The starting design was a nanobody of 115 residues, docked in a predicted complex with ubiquitin-like small modifier protein 1 from Symbiobacterium; the target sequence shown may be one domain of that protein. Structures and binding outcomes alike were computed, not measured: each judgment rests on how a structure prediction model scored the interface. Residues are numbered sequentially along each chain, not by an antibody scheme.

Target sequence: MRIRLYGLLRDAAERQTALEMDVCEGETVGSLIDRLVAKYPRMRPLLFERPGVLYRHVMIVRNGRDVRDGEGLATPVLPDDEMAIFPPSAGG

Starting design: EVQLVESGGGLVQAGESLRLSCAASGSVSNIQFRGWYRQPPGKQREGVAAILIDDFKWYAESVKGRFAISKANAKNTVYLQMNSLRPEDTAVYYCKVFWNGDTYWGQGTQVTVSS

Predicted starting complex, target first:
């Protein structure tokens, strides 16, 4: 599965613009993000307001669709999926 | 505030083309996500195409090879070129923009494809 990183997430991921991650059985967007943050802990304050709760200003796109238009963090993921993660903007 | 205005819809015959535009009003820059969605008669809204800030593009399988998404950053406008239109492409088409941490939707433009 390919994950595209934007904004400050790239700095938190050692300046990588994209990552490859294996998909575990029964994996969701939420569980994948938890594993990603475990690998790159500096992503946590960019993504989560508190455990299990994304900032409202974070967008996660799976296969061209905002996950909030569907099941959010509970959205199932598959090995061939494409994901993009946009952290909160710095504003202005 | 950002307002989105779609245009370019209409009635066409099967096999013809249309170009949809979605212009964002206000002082916006660095729009991260632009997407086109459609709602066919009696069906749920579905994703059609998206373009990200770095020009990565996505298309639904039903439109690949026929539709092309593009953007003009200087005009804060996203386009959907729709070629080889089919009756099943009949829908209200909506644009969606993600900018500065918020999501914006257009009002929709009707596309009707007759045989």
């Amino acid at each position: 599965m390919r994950i595209r990183l934007y904004g400050l997430l790239r700095d938190a991921a050692e300046r990588q613009t994209a990552l490859e991650m294996d998909v575990c059985e029964g994996e969701t967007v939420g569980s994948l993000i938890d594993r990603l943050v475990a690998k790159y802990p500096r992503m946590r304050p960019l993504l989560f307001e508190r455990p299990g709760v994304l900032y409202r200003h974070v967008m996660i796109v799976r296969n061209g669709r905002d996950v909030r238009d569907g099941e959010g963090l509970a959205t199932p993921v598959l090995p061939d999926d494409e994901m993009a993660i946009f952290p909160p903007s710095a504003g202005g | 505030e950002v307002q989105l205005v779609e245009s370019g819809g209409g009635l066409v015959q099967a096999g013809e083309s249309l170009r949809l535009s979605c212009a964002a009003s206000g002082s916006v820059s660095n729009i991260q996500f632009r997407g086109w969605y459609r709602q066919p008669p009696g069906k749920q809204r579905e994703g059609v195409a998206a373009i990200l800030i770095d020009d990565f593009k996505w298309y639904a399988e039903s439109v690949k090879g026929r539709f092309a998404i593009s953007k003009a950053n200087a005009k804060n406008t996203v386009y959907l070129q729709m070629n080889s239109l089919r009756p099943e492409d009949t829908a209200v088409y909506y644009c969606k923009v993600f900018w500065n941490g918020d999501t914006y939707w257009g009002q929709g433009t009707q596309v009707t494809v007759s045989s």

In the starting model, all three binder loops touched the target. From CDR1, Q32 lay against the target's F86 and F33 against its M59 and V61. In CDR2, L52 and I53 covered target Y6, with L52 also reaching F86, while D54 hydrogen-bonded to Y6, F56 sat on R4, and W58 rested on N63 and G64 and hydrogen-bonded to the backbone of N63. In CDR3, F98 covered M59, K96 formed salt bridges with D66 and D69, and D102 formed one with R56. The framework residue Y37 added a hydrogen bond to D69. The target thus offered a greasy strand surface bordered by charged residues of both signs. In what follows, the parent sequence is the best design at that point.

## Positions 33, 50, 52 and 96

The modeled complex suggested that F to W at position 33, A to V at 50, L to P at 52 and K to N at 96, versus the parent sequence, greatly loosened binding to the target. The binder's F33 had covered target M59 and V61, L52 had covered Y6 and F86, and K96 had paired with D66 and D69; A50 only grazed G64. The variant gave no reliable pose, so its new contacts could not be read. Asparagine carries no charge, so losing the salt bridges probably contributed, though four mutations shared the result. The parent sequence was kept.

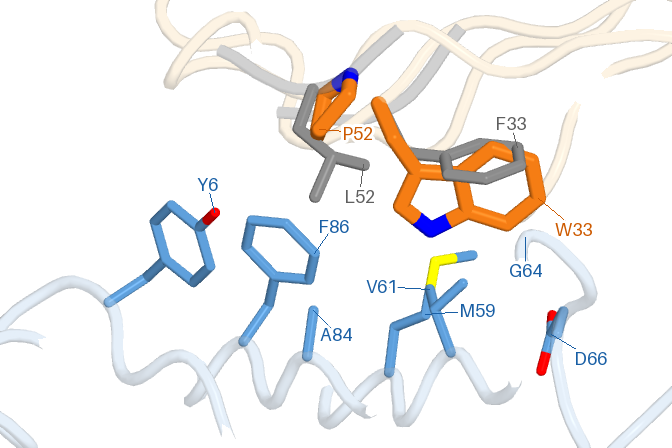
Close-up of F to W at position 33 and L to P at position 52, laid onto the earlier pose, with old side chains gray, new ones orange, and target residues including Y6, M59, V61 and F86 blue. Each close-up shows one of several predicted models, with close polar atoms joined by dashes; a bond that most other predictions lack is treated as absent in the text.

## Positions 33 and 98

With F to R at position 33 and F to Y at position 98, predicted binding deteriorated sharply versus the parent sequence. Both binder phenylalanines had lain on target M59, and F33 also on V61. The model could not settle on a pose for the variant. A charged arginine probably suited those hydrophobic residues poorly; the share due to Y98 could not be separated. Neither mutation was carried forward.

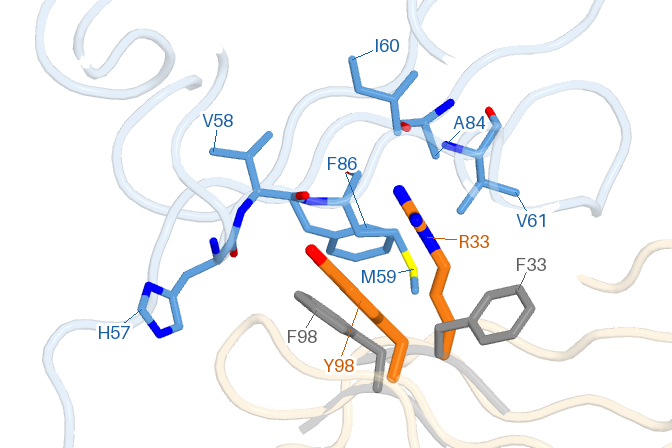
F to R at position 33 and F to Y at position 98, laid onto the earlier pose, near target M59, V61 and F86.

## Positions 54 and 56

The variant with D to M at position 54 and F to Y at position 56, scored against the target, showed a large predicted loss in affinity. In the parent sequence, D54 hydrogen-bonded to target Y6 and F56 lay on R4. Placement of the variant was too uncertain to show what replaced these contacts. Methionine is uncharged and could not supply the aspartate's polar interaction, a likely part of the loss. The parent sequence stood.

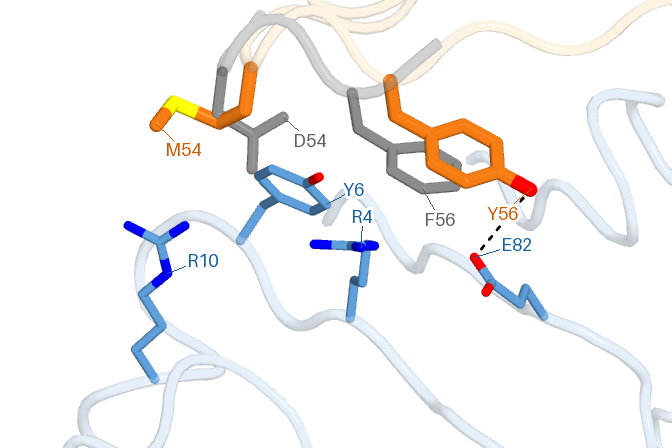
D to M at position 54 and F to Y at position 56, with target R4, Y6, R10 and E82.

## Positions 98, 100 and 103

Per the model, F to L at position 98, N to R at 100 and T to Q at 103 probably boosted affinity for the target over the parent sequence. L98 still covered target M59 and now touched D66 as well. R100 and Q103 made only glancing contacts, the former near H57 and G92, the latter near D66, R68 and D69. Elsewhere, the binder's F33 traded M59 for G64, and Y37 came to lie against D69. These shifts were too small to show which mutation helped. All three were carried forward.

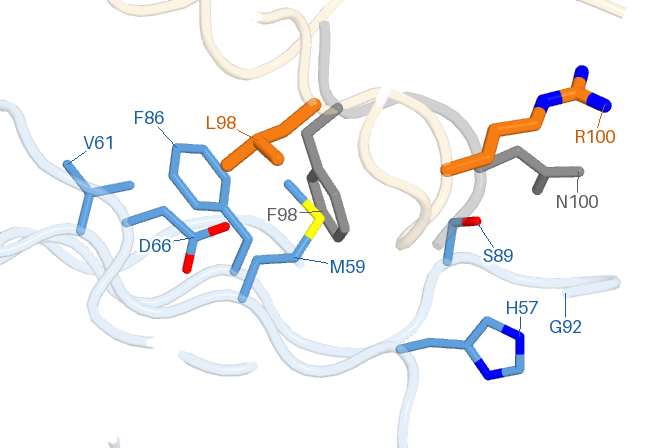
F to L at position 98 and N to R at position 100, with target residues including H57, M59, D66 and G92.

## Positions 32 and 58

The likely effect of Q to N at position 32 and W to F at position 58 was that binding got stronger than in the parent sequence. N32 kept the glutamine's contacts with target M59 and F86. F58 stayed on N63 and G64 but gave up the tryptophan's contact with E82. The contacts therefore did not explain the predicted gain; they showed only that smaller side chains could hold most of the same ground. Both mutations joined the parent sequence.

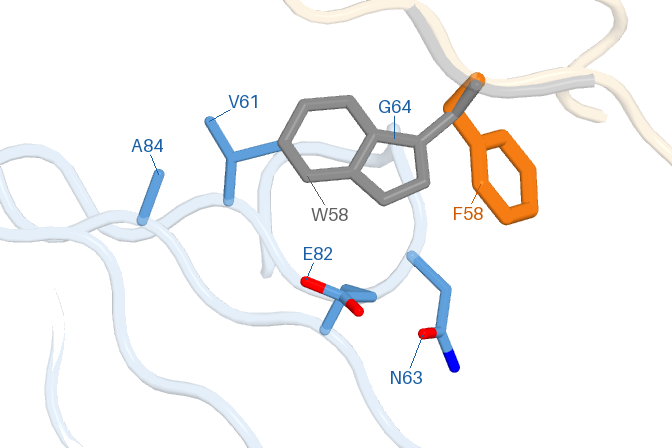
W to F at position 58, with target V61, N63, G64, E82 and A84.

## Positions 50, 56, 58 and 98

The modeled complex suggested that A to V at position 50, F to P at 56, F to Y at 58 and L to Y at 98, versus the parent sequence, loosened binding to the target. Y58 gained packing and a hydrogen bond with target E82, and V50 stayed on G64. Against that, P56 kept R4 but lost E82, Y98 kept M59 but lost D66, and the binder's Y37 lost its hydrogen bond to D69. The new bond at position 58 evidently did not offset the rest in the model. The four mutations were dropped.

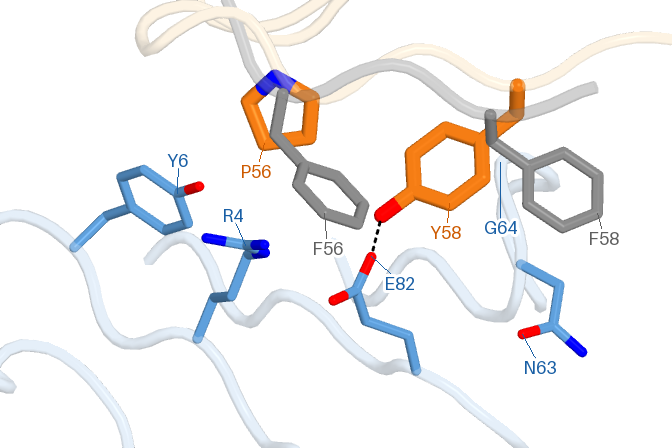
F to P at position 56 and F to Y at position 58, with target R4, Y6, N63, G64 and E82.

## Positions 50 and 56

With A to Q at position 50 and F to N at position 56, predicted binding fell far below that of the parent sequence. Q50 had only a loose hold on target G64, and N56 only brushed R4 and E82, where F56 had packed firmly. The binder's F33 also lost G64, and Y37 lost its packing on D69. Asparagine is smaller than phenylalanine and probably covered less of the target, but the two mutations were not tested apart. The parent sequence remained in place.

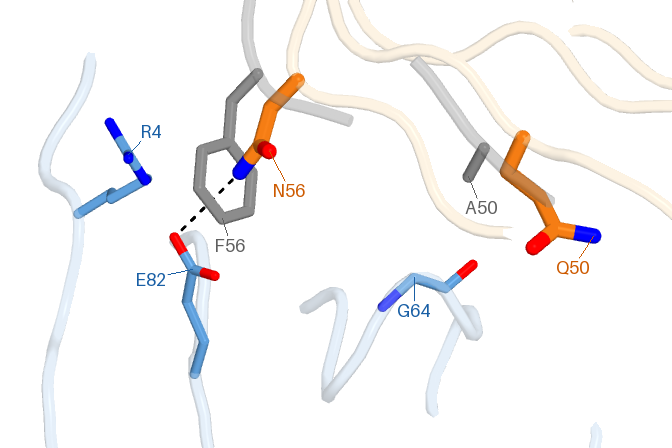
A to Q at position 50 and F to N at position 56, with target R4, G64 and E82.

## Positions 33, 54, 56 and 98

The variant with F to N at position 33, D to H at 54, F to Q at 56 and L to H at 98, scored against the target, showed a large predicted loss in affinity. In the parent sequence, F33 covered V61 and G64, D54 paired with R4 and hydrogen-bonded to Y6, F56 covered R4 and E82, and L98 covered M59 and D66. No dependable pose emerged for the variant. Losing the negative charge opposite R4 probably hurt, alongside three losses of hydrophobic side chains. None of the four was retained.

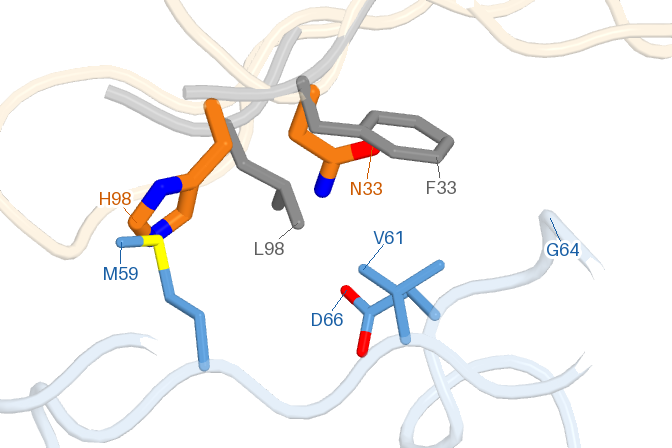
F to N at position 33 and L to H at position 98, laid onto the earlier pose, near target M59, V61, G64 and D66.

## Positions 53, 58 and 96

Per the model, I to Y at position 53, F to H at 58 and K to R at 96 probably lowered affinity for the target by a wide margin against the parent sequence. I53 had covered target Y6, F58 had covered N63 and G64, and K96 had paired with D66 and D69. The variant's pose was unreliable. Arginine keeps lysine's positive charge, so charge alone did not account for the result, and the contacts could not single out a cause. The parent sequence was retained.

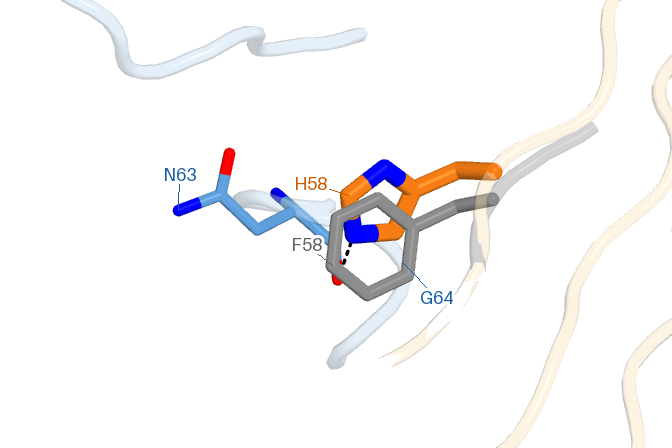
F to H at position 58, with target N63 and G64.

## Positions 99 and 103

The likely effect of W to Y at position 99 and Q to V at position 103 was that binding got much weaker than in the parent sequence. W99 had only grazed target M59, and Y99 lost even that. V103 stayed near D66 but no longer reached D69. Such slight changes in contact did not explain so large a predicted drop. Both mutations were set aside.

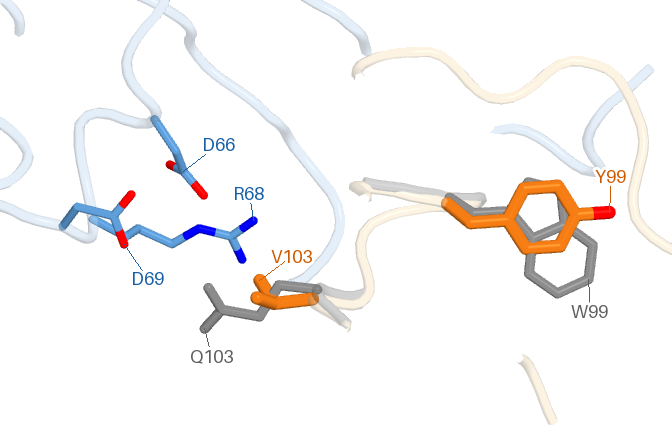
W to Y at position 99 and Q to V at position 103, with target D66, R68 and D69.

## Positions 33, 58, 98 and 103

The modeled complex suggested that F to Y at position 33, F to M at 58, L to F at 98 and Q to S at 103, versus the parent sequence, tightened binding to the target. Y33 covered target M59 and V61 and hydrogen-bonded to the backbone of G64. M58 kept N63 and G64 and added E82 and M83. F98 stayed on M59 without D66, while S103 remained marginal. The added contacts at positions 33 and 58 plausibly helped, since tyrosine offers both an aromatic face and a polar group, but the gain belonged to the set. All four mutations entered the parent sequence.

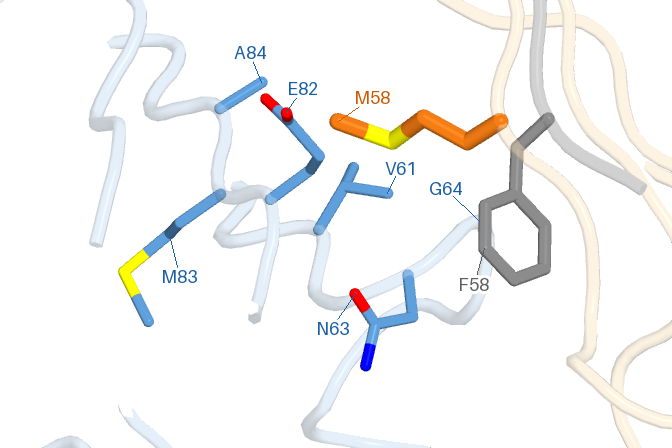
F to M at position 58, with target V61, N63, G64, E82, M83 and A84.

## Positions 58, 100 and 102

With M to F at position 58, R to G at 100 and D to E at 102, predicted binding held about steady versus the parent sequence. F58 exchanged target M83 for V61 and kept N63, G64 and E82. R100 had held no steady contact, and G100 only grazed S89. E102 preserved the salt bridge with R56 and added a hydrogen bond to H57. Glutamate carries the same negative charge as aspartate, which probably made that swap tolerable. With no clear advantage, the mutations were not adopted.

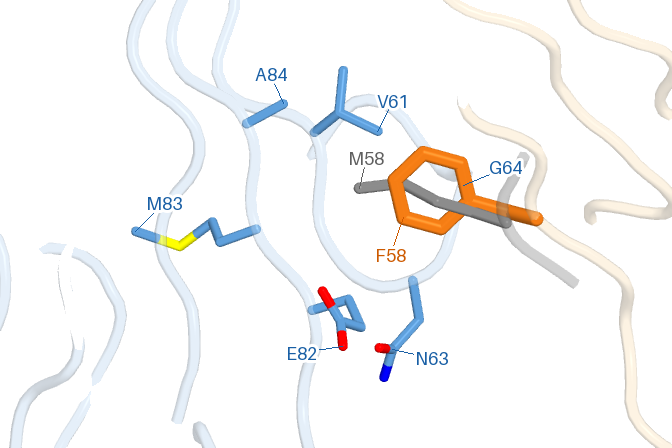
M to F at position 58, with target V61, N63, G64, E82, M83 and A84.

## Positions 33, 54 and 98

The variant with Y to L at position 33, D to L at 54 and F to I at 98, scored against the target, showed a large predicted loss in affinity. The parent sequence had Y33 on M59 and V61 with its bond to G64, D54 paired with R4 and bonded to Y6, and F98 on M59. The variant could not be placed with confidence. Leucine can supply neither the charge of D54 nor the hydrogen bond of Y33, a probable part of the loss. The parent sequence was unchanged.

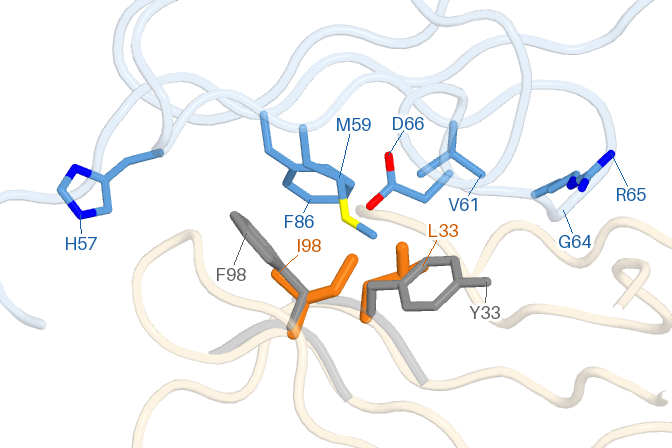
Y to L at position 33 and F to I at position 98, laid onto the earlier pose, near target M59, V61, G64 and F86.

## Positions 33, 50 and 98

Per the model, Y to E at position 33, A to F at 50 and F to D at 98 probably lowered affinity for the target severely relative to the parent sequence. Y33 and F98 had both covered target M59, and A50 had rested on G64. The prediction offered no trustworthy pose for the variant. Two acidic side chains were probably a poor match for hydrophobic M59 and V61; the bulkier F50 may also have mattered. All three mutations were discarded.

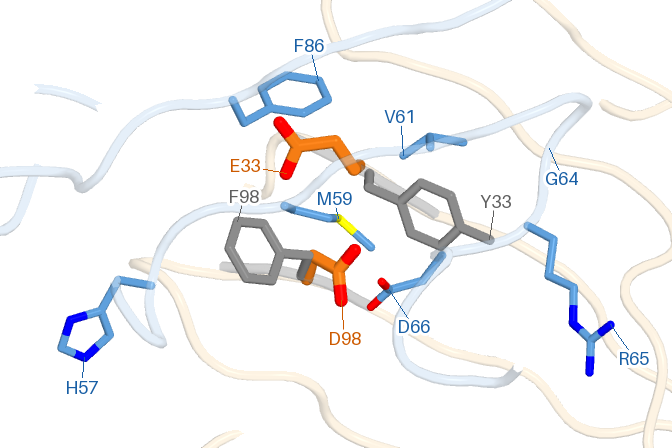
Y to E at position 33 and F to D at position 98, laid onto the earlier pose, near target M59, V61, G64 and D66.

## Positions 52 and 56

The likely effect of L to R at position 52 and F to R at position 56 was that binding got much weaker than in the parent sequence. L52 had covered target Y6 and F86, and F56 had covered R4 and E82. The arginines left the model without a convincing pose. Putting charge where L52 had met two aromatic residues was probably unfavorable, though the mutations were not separated. The parent sequence was kept as before.

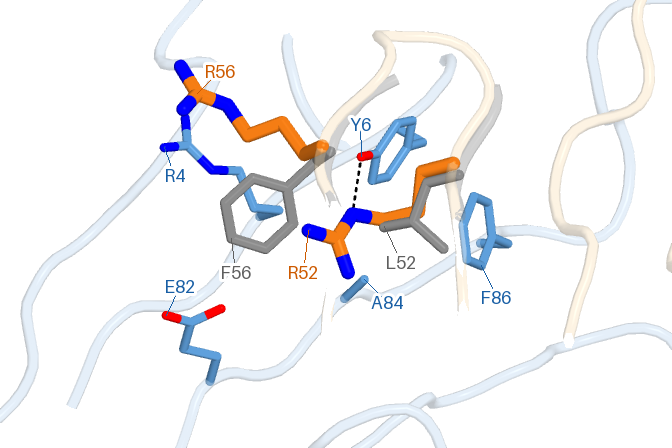
L to R at position 52 and F to R at position 56, with target R4, Y6, E82, A84 and F86.

## Positions 50, 54 and 101

The modeled complex suggested that A to G at position 50, D to I at 54 and G to Y at 101, versus the parent sequence, greatly loosened binding to the target. A50 had rested on target G64, D54 had engaged R4 and Y6, and G101 had skimmed R56 and H57. No pose could be relied on for the variant. Isoleucine has no charge to pair with R4, a likely contributor, but G50 and Y101 could not be excluded. None of these mutations was carried forward.

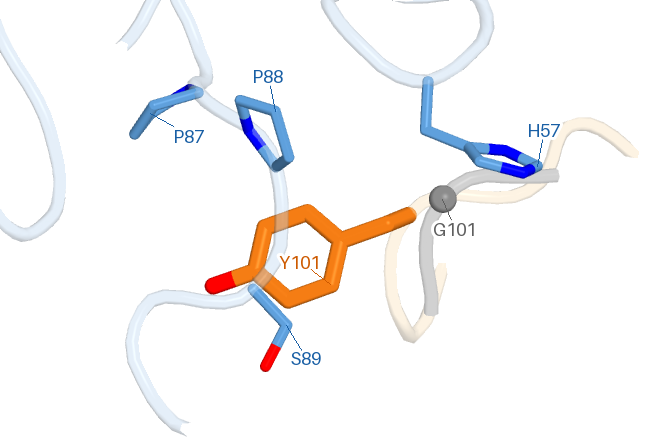
G to Y at position 101, with target H57, P87, P88 and S89.

## Positions 30 and 98

With N to L at position 30 and F to L at position 98, predicted binding deteriorated versus the parent sequence. Position 30 held no steady contact before or after, and L98 still covered target M59. Leucine lacks phenylalanine's aromatic ring and may have covered M59 less well here. It had nonetheless been part of an earlier, favorable set, so any penalty appeared to depend on the surrounding sequence. The parent sequence kept N30 and F98.

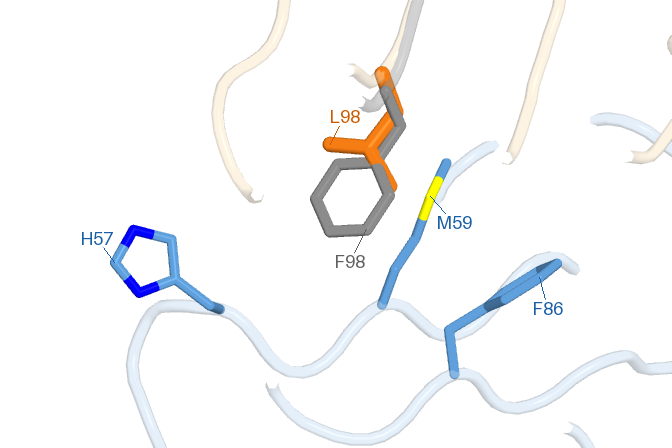
F to L at position 98, with target H57, M59 and F86.

## Positions 33 and 59

The variant with Y to W at position 33 and Y to Q at position 59, scored against the target, showed a large predicted loss in affinity. W33 still covered target M59 and V61 but lost the hydrogen bond to the backbone of G64. Q59, like Y59, only skirted N63. The missing bond was the clearest change and probably contributed, although the contacts could not rule out an effect of Q59. The parent sequence was not altered.

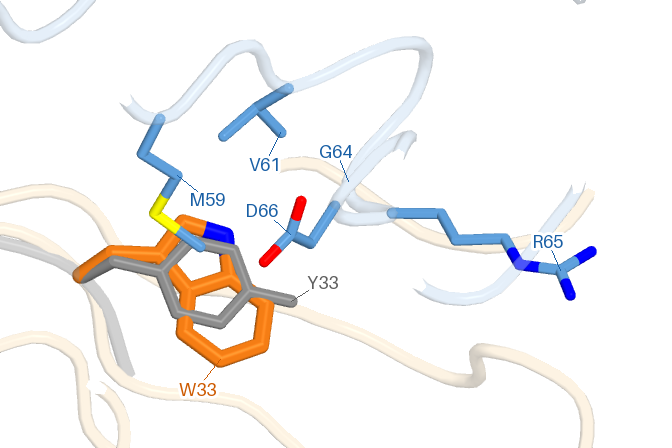
Y to W at position 33, with target M59, V61, G64, R65 and D66.

## Positions 33, 96, 98 and 102

Per the model, Y to F at position 33, K to P at 96, F to W at 98 and D to I at 102 probably lowered affinity for the target drastically against the parent sequence. K96 had paired with D66 and D69, D102 with R56, and Y33 had bonded to G64. The variant yielded no usable pose. Proline and isoleucine are both uncharged, so the loss of salt bridges at two positions probably weighed heavily, with the other two mutations unresolved. The parent sequence was left as it was.

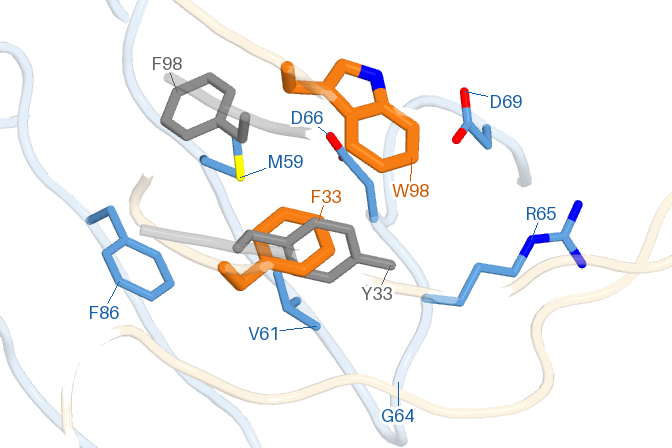
Y to F at position 33 and F to W at position 98, with target M59, V61, G64, D66 and D69.

## The best design

The best design overall was the parent sequence that emerged from the changes at positions 33, 58, 98 and 103, and its predicted binding was far stronger than that of the starting design. It differed from the start by Q to N at 32, F to Y at 33, W to M at 58, N to R at 100 and T to S at 103; position 98 had returned to phenylalanine.

Final design: EVQLVESGGGLVQAGESLRLSCAASGSVSNINYRGWYRQPPGKQREGVAAILIDDFKMYAESVKGRFAISKANAKNTVYLQMNSLRPEDTAVYYCKVFWRGDSYWGQGTQVTVSS

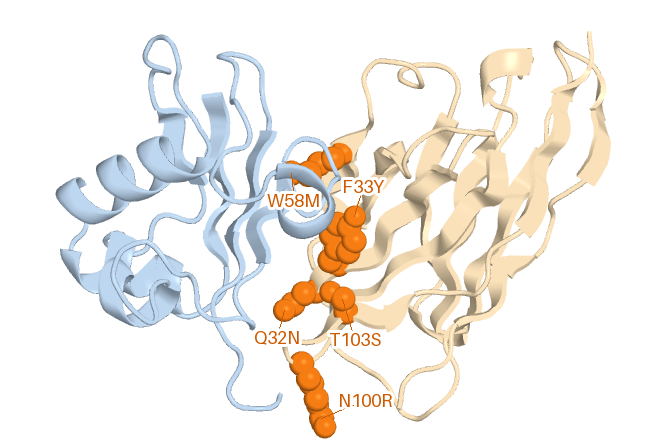
The whole final complex, with the target pale blue, the binder pale orange, and side chains that differ from the start shown as orange spheres.

## What this target wants from a binder

Every variant combined at least two mutations, so these lessons are what the predictions favor, not isolated effects.

The center of the interface favored hydrophobic and aromatic side chains. At position 33, facing target M59 and V61, tyrosine did best, probably because it also bonded to the backbone of G64; tryptophan, leucine, asparagine and charged residues appeared only in variants that lost. Position 98 favored phenylalanine over M59, with leucine acceptable in one context and not in another. L52 and I53 covered Y6, and every variant that replaced either one lost. F56, lying on R4 and E82, was likewise never replaced without a loss.

Charge mattered at the edges. D54 faced R4 and Y6, and all four uncharged or histidine-bearing variants there fell far behind. K96 answered D66 and D69, and even arginine came with a loss. An acid at position 102 suited R56, whether aspartate or glutamate.

Other positions were more forgiving. Position 58 accepted phenylalanine or methionine beside N63 and G64, whereas the variants with histidine or tyrosine lost. Position 50 favored a small alanine near G64: glycine and larger residues all appeared in losing variants. Position 100 seemed to tolerate change. The predictions therefore favor keeping the greasy center and its charged rim intact, avoiding polar or charged residues over M59 and V61, and avoiding the loss of the charges that face R4, R56, D66 and D69.